The target is the UPF0102 protein SAMN02745973_00187 from Bacillota, or possibly one domain of it.

Target sequence: MDNHIKIGKMGEREAAKFLKKKGYHIIQSNFRCRFGEIDLIARHKDTLVFIEVKTRKNNLYGTPGQAVNKTKQKKIVKTALYYLKRNDLYDENVRFDIVEVWQHDHKVKSIHVISNAFFIS

Starting minibinder sequence: MEDRRGKAEYQVAFMYVFLEAQDKLSPEQQKEFRKAIKGNPDYFRKIFKENPDLKKIFIDFFGKQDDDYKKIIIEILEEE

Here is the predicted structure of the unmutated complex.
Amino acid sequence: MDNHIKIGKMGEREAAKFLKKKGYHIIQSNFRCRFGEIDLIARHKDTLVFIEVKTRKNNLYGTPGQAVNKTKQKKIVKTALYYLKRNDLYDENVRFDIVEVWQHDHKVKSIHVISNAFFIS
Amino acid sequence: MEDRRGKAEYQVAFMYVFLEAQDKLSPEQQKEFRKAIKGNPDYFRKIFKENPDLKKIFIDFFGKQDDDYKKIIIEILEEE
Repeated sequence: MDNHIKIGKMGEREAAKFLKKKGYHIIQSNFRCRFGEIDLIARHKDTLVFIEVKTRKNNLYGTPGQAVNKTKQKKIVKTALYYLKRNDLYDENVRFDIVEVWQHDHKVKSIHVISNAFFIS
Repeated sequence: MEDRRGKAEYQVAFMYVFLEAQDKLSPEQQKEFRKAIKGNPDYFRKIFKENPDLKKIFIDFFGKQDDDYKKIIIEILEEE
């Protein structure tokens, strides 16, 4: 239980560091409302980006890079709409990204950004 | 009507509807919807006129939301 929480928080911090190096400006972390939560909110160039961080442990056994399921995607999108309305963000380009943080032996081995991940068809 | 204020809210609302409805849409309808999400509001009104089942799903989604979200949908569907 506690190890999962520590791994999740470490993954989010490492994702934020990685994204900053890639030119993202982190606006907020762990935004929450009654509809759900968003791990990171950032700007990248002219786009407002809502980010889900997925921490993957030990890929030695071929653990598949699993997409965010549809139920979770719906909650994230609904939460993003609330955020936009509450903050009067009218004329933004908007994107939803997934950041995969791959860990082995409690160390981050790689980080991958999947841009515009919710519209993969 | 040409004012693009609120386009982010419309885009995200229609992304949600797409996620709700995509399994009920033909591949051609899905393609039309993706164009509408990136396009102007008139194209979206055309899709709803041509696809009453999709319009119903969209209305049902926002009928369960706060009144502020309902106002966004009403403006999209009734705006002329």

All structures, and all judgments of whether binding rose, fell or held steady, came from computation rather than measurement.

The first variant made two binder substitutions, M15→L and I72→D. M15, on helix 1, had packed against the target's F96 and F119, and I72, on helix 5, against its K85. In short, predicted binding was about unchanged, and the starting design remained the reference. Leucine kept the aromatic partners and added target V77 and F118, while D72 had no steady contact.

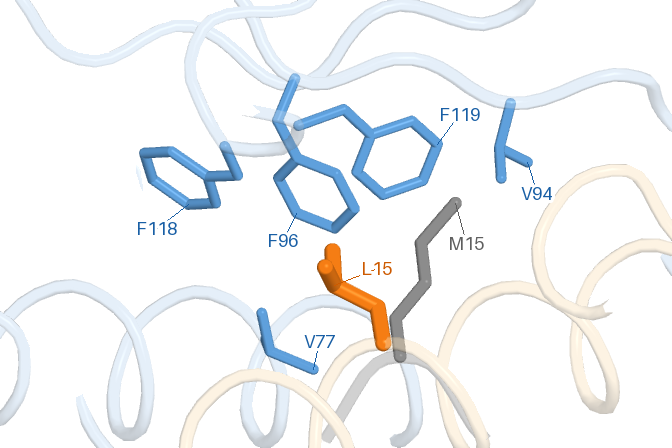
M15→L near target V77, F96, F118 and F119, with the old side chain gray, the new one orange and target residues blue. Here and below, any dashes link polar atoms that lie close in one sampled model; a bond that most other predictions lack is treated as absent in the text.

E9→R and F62→W altered residues on helices 1 and 4. Both had touched target L81, and E9 also K85. With these swapped in, the binder was expected to bind like the reference. R9 only grazed the target and W62 lost contact, perhaps offset by new hydrogen bonds from binder A8 and Q22.

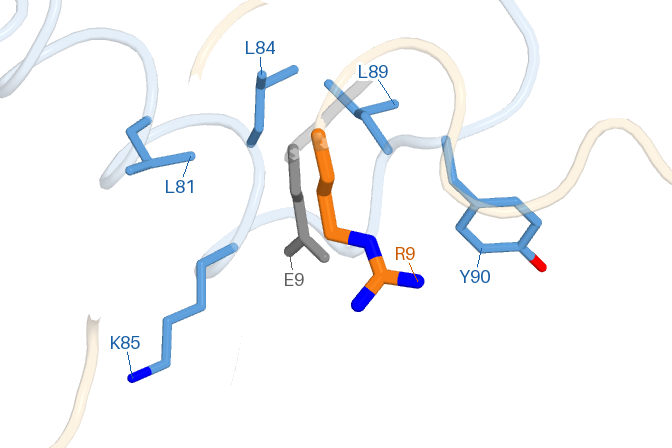
E9→R near target L81, L84, K85, L89 and Y90.

G6→N changed a loop residue that brushed target Y90, and V12→A a helix 1 residue packed against target V77, L81, L84, V94 and F96. Together they made no real difference to predicted binding. N6 had no steady partner and A12 retained only L81, a surprising loss of packing to tolerate.

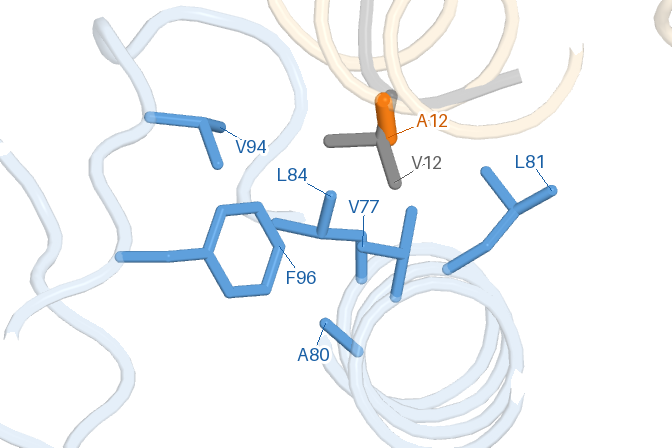
V12→A amid target V77, L81, L84, V94 and F96.

Next came A8→V, I37→N and D66→S. A8 had packed against target L84 and E92 and hydrogen-bonded to Y90, backbone to backbone. I37, on helix 2, had touched target F119, and the loop residue D66 had formed a salt bridge with target R34. The prediction was little change in binding. The pose shifted, V8 added packing on Y90 and V94, N37 still touched F119, and the bridge disappeared. Gains and losses may have canceled.

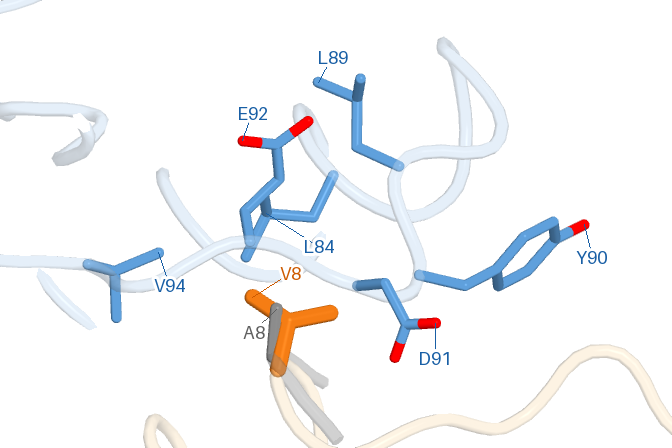
A8→V near target L84, Y90, E92 and V94.

R4→W, E9→D and Y16→W replaced a loop residue grazing target Y90 and D91, the glutamate on L81 and K85, and a helix 1 tyrosine lying against K74, V77 and K78. This binder also ended up level with the reference in predicted affinity. W4 had no steady contact, D9 touched Y90, and W16 kept only V77, suggesting that the tyrosine's lysine contacts were dispensable here.

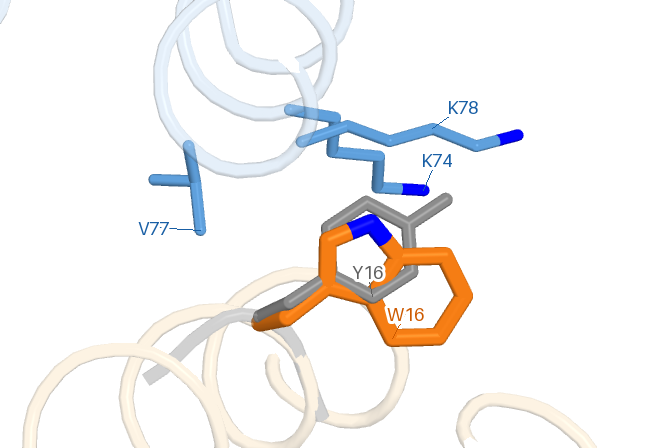
Y16→W near target K74, V77 and K78.

A8→I enlarged the alanine beside target L84, while E20→P replaced a helix 1 glutamate salt-bridged to target K74. The pair was predicted to make the binder bind worse, and no reliable pose emerged. Proline removes the charge and disrupts helical hydrogen bonding, and isoleucine might crowd position 8, but neither was tested alone.

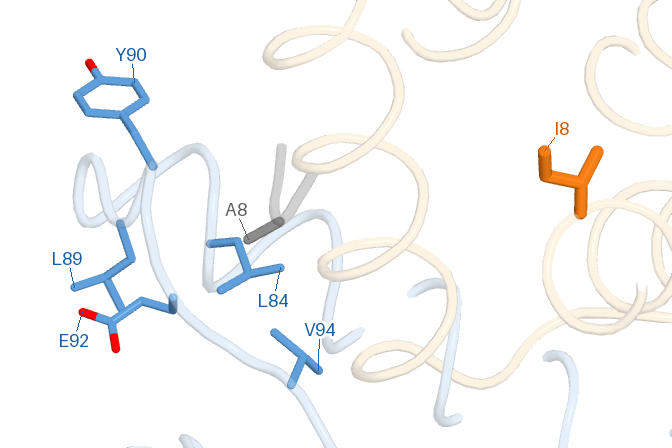
A8→I, laid onto the earlier design's pose, near target L84, Y90, E92 and V94.

G6→L and D66→W put hydrophobic side chains into loops, at the positions near target Y90 and R34 respectively. Predicted binding, in brief, stayed about the same. L6 found no steady partner, while W66 packed against target F35, K78 and L81. Binder E9 and Y69 lost packing, so the tryptophan may merely have traded contacts.

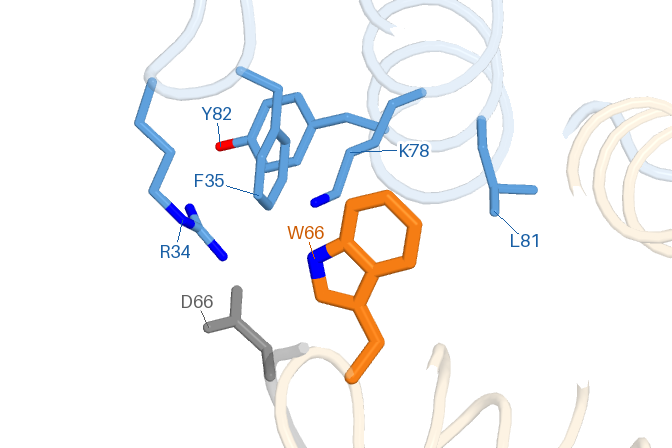
D66→W near target R34, F35, K78 and L81.

F18→Y added a hydroxyl to a helix 1 ring resting on target F119, and P27→E changed a helix 2 residue with no steady contact. Swapping these in gave a stronger predicted binder, which became the reference. Neither new residue touched the target consistently, so the contacts did not explain the gain.

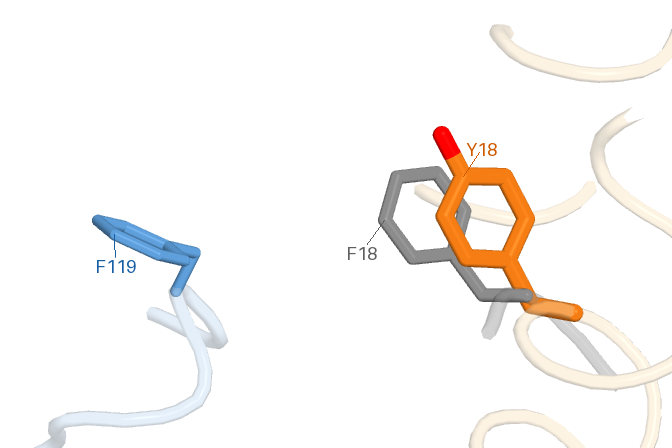
F18→Y beside target F119.

G6→N, at the position grazing target Y90, was then paired with E28→K, on helix 2 and out of steady contact. They lowered computed affinity, and the reference stood. N6 still just brushed Y90, and K28 had no partner. Adding positive charge may have been unfavorable against this lysine-rich target face, though no contact showed it.

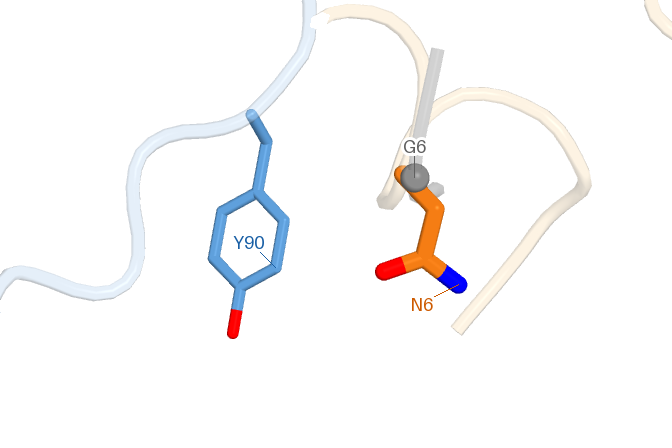
G6→N beside target Y90.

Q11→N shortened a helix 1 residue that lightly touched target E92 and V94, and K71→R changed a helix 5 residue lying against target K85. The verdict was weaker predicted binding. Both positions lost contact, as did binder M15 with target V77 and binder Q65 with target K78. Asparagine may have been too short to reach the strand carrying V94.

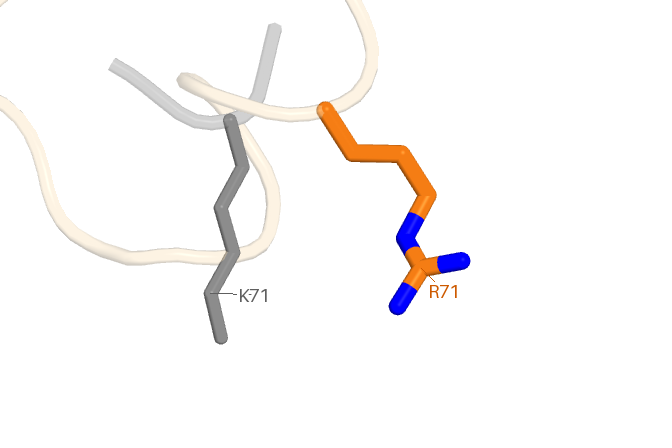
K71→R, with the old binder laid onto the new pose and no target residue near enough to draw.

A8→V returned at the site against target L84 and E92, now with Q65→S, in a loop where glutamine had hydrogen-bonded to target K78. With these in place the binder was predicted to be far weaker, and its pose was uncertain. Valine had been tolerated earlier, so its bulk alone was an inadequate explanation. The shorter serine or the changed background may have mattered.

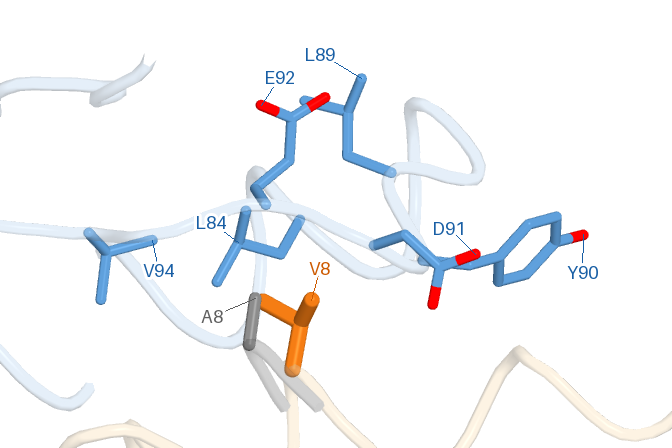
A8→V near target L84, L89, Y90 and E92.

E9→I and I72→E exchanged charged and hydrophobic character. In the reference, both residues had packed against target L81, and I72 also against K85. The exchange improved modelled binding and was carried forward. I9 packed against L81, L84 and Y90, E72 had no steady contact, and binder Q11 gained a hydrogen bond to the backbone of target V94. Isoleucine plausibly suited this nonpolar patch better than the charged residues tried there, although E72 may have contributed.

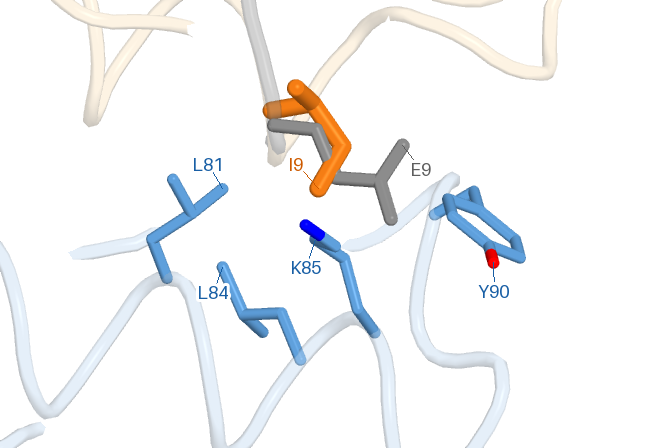
E9→I near target L81, L84, K85 and Y90.

Q22→E changed a helix 1 residue hydrogen-bonded to target K70, and D66→N neutralized an aspartate that by now paired with target K85. The upshot was a predicted drop in binding. E22 formed a salt bridge with K70, but N66 lost contact and binder F62 left target L81. The new ion pair apparently did not make up for the losses.

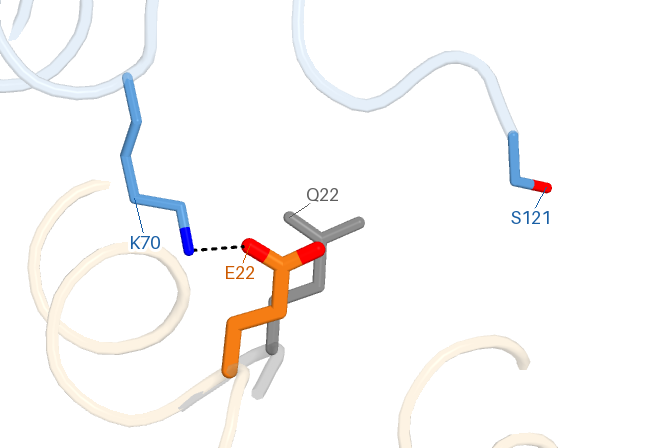
Q22→E near target K70 and S121.

K7→W and L19→Q both lay on helix 1. K7 had hydrogen-bonded to target Y90 and N93, and L19 had packed against target Q73 and K74. The resulting binder was computed to be much weaker. W7 preserved its hydrogen bonds and added packing on N93, whereas Q19 traded its packing for a hydrogen bond to Q73. Losing leucine's nonpolar contact was a plausible cause, but was not isolated.

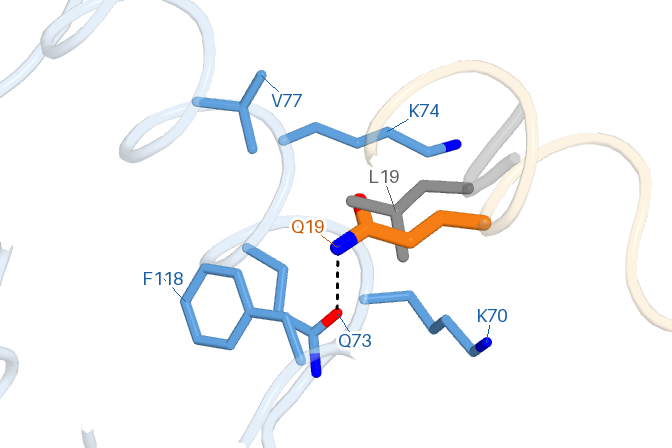
L19→Q near target K70, Q73, K74 and F118.

G6→D placed an acid near target Y90 and D91, and Y69→F removed the hydroxyl from a helix 5 tyrosine that had packed against and hydrogen-bonded to Y90. These made predicted binding far worse. The pose moved, D6 only skimmed Y90, and F69 settled on target L81, which binder F61 and F62 no longer touched. The missing hydroxyl or repulsion between D6 and D91 could have been responsible.

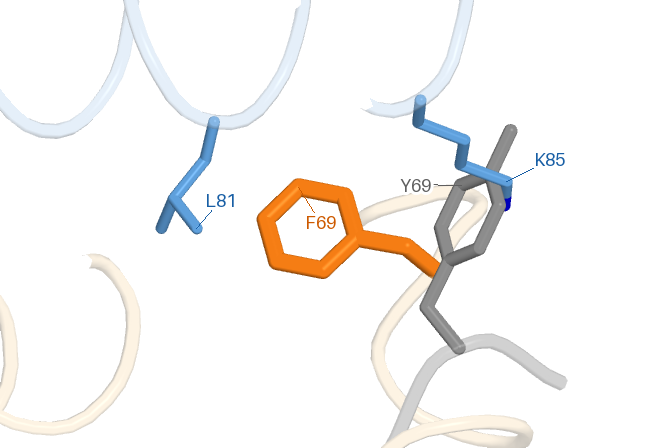
Y69→F near target L81 and K85, with the old binder laid onto the new pose.

G6→N was next combined with F14→G and M15→T. G6 had brushed target Y90 and D91, F14 on helix 1 had no steady contact, and M15 had packed against target V77, F118 and F119. The result was better predicted binding, and this became the reference. N6 made a backbone hydrogen bond with D91, G14 remained out of contact, and T15 added F96 to its partners. Binder Y18 also hydrogen-bonded to the F119 backbone. A smaller residue at 15 may have let the helix seat better, but credit belonged to the set, particularly given N6's mixed history.

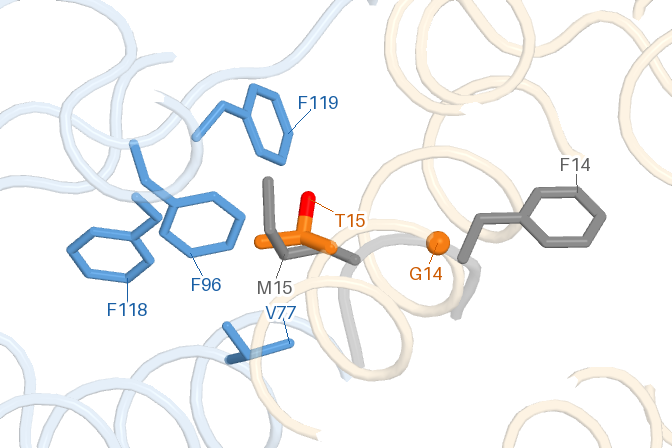
M15→T and F14→G near target V77, F96, F118 and F119.

Q22→S shortened a side chain now hydrogen-bonded to the backbone of target S121. It came with Q30→K and R34→S on binder helix 2, where Q30 had no steady contact and R34 grazed target F119. The binder ended up far weaker by prediction, with no dependable pose. Serine may not have reached S121, but the cause remained unresolved.

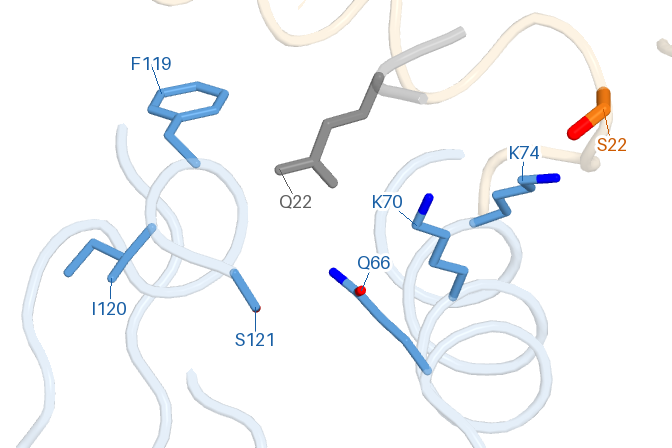
Q22→S, laid onto the earlier design's pose, near target K70, F119 and S121.

G63→A and D66→S changed loop residues, the former out of steady contact and the latter lightly touching target K85. They weakened expected binding and were dropped. Their own contacts scarcely changed, but binder F61 lost target V77 and F62 lost L81. Since S66 had been tolerated before, losing glycine's flexibility may have unsettled these neighboring rings.

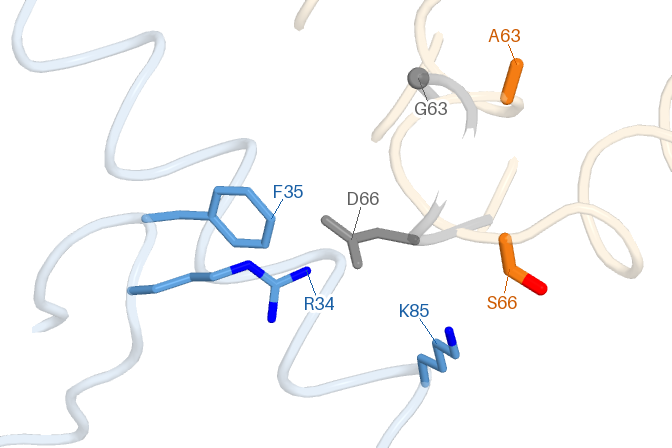
D66→S and G63→A, with target R34, F35 and K85.

The best design carried G6→N, E9→I, F14→G, M15→T, F18→Y, P27→E and I72→E. It was predicted to bind far better than the start, with a confidently modelled interface.

Final sequence: MEDRRNKAIYQVAGTYVYLEAQDKLSEEQQKEFRKAIKGNPDYFRKIFKENPDLKKIFIDFFGKQDDDYKKEIIEILEEE

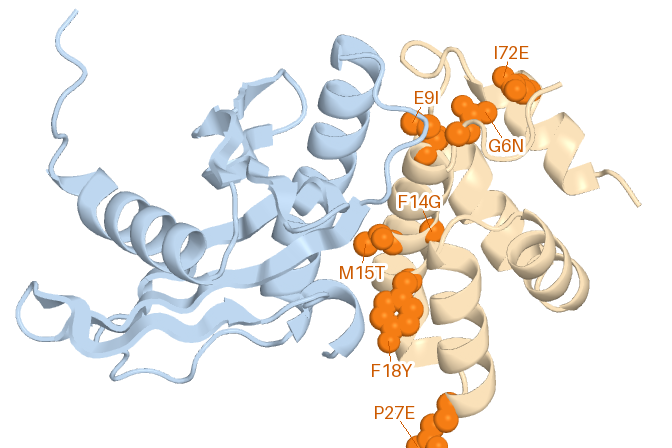
The final complex, with the target pale blue, the binder pale orange and side chains that differ from the start as orange spheres.

The predictions favored an interface carried by binder helix 1, with compact, mostly nonpolar side chains: A8 and I9 against the target's L81, L84 and Y90 patch, V12 and T15 against V77 and F96, and L19 against Q73, K74 and F118. Aromatic binder residues flanked these, with Y16 on target K74 and K78, Y18 on F119, F61 and F62 on L81, and Y69 on Y90.

Polar contacts completed the favored arrangement. Binder residues 6 to 8 made backbone hydrogen bonds with the target's Y90 to E92 loop, Q11 and Q22 reached the backbones of target V94 and S121, and binder E20 and D23 paired with target K74 and K70. Binder position 72 did not need to be hydrophobic.

The predictions argued against proline at binder position 20, a polar residue at 19, shorter side chains at 11 and 22, an acid at 6, and losing the Y69 hydroxyl or G63, while extra bulk at 8 looked risky. Every variant combined substitutions, so each of these preferences remained an inference.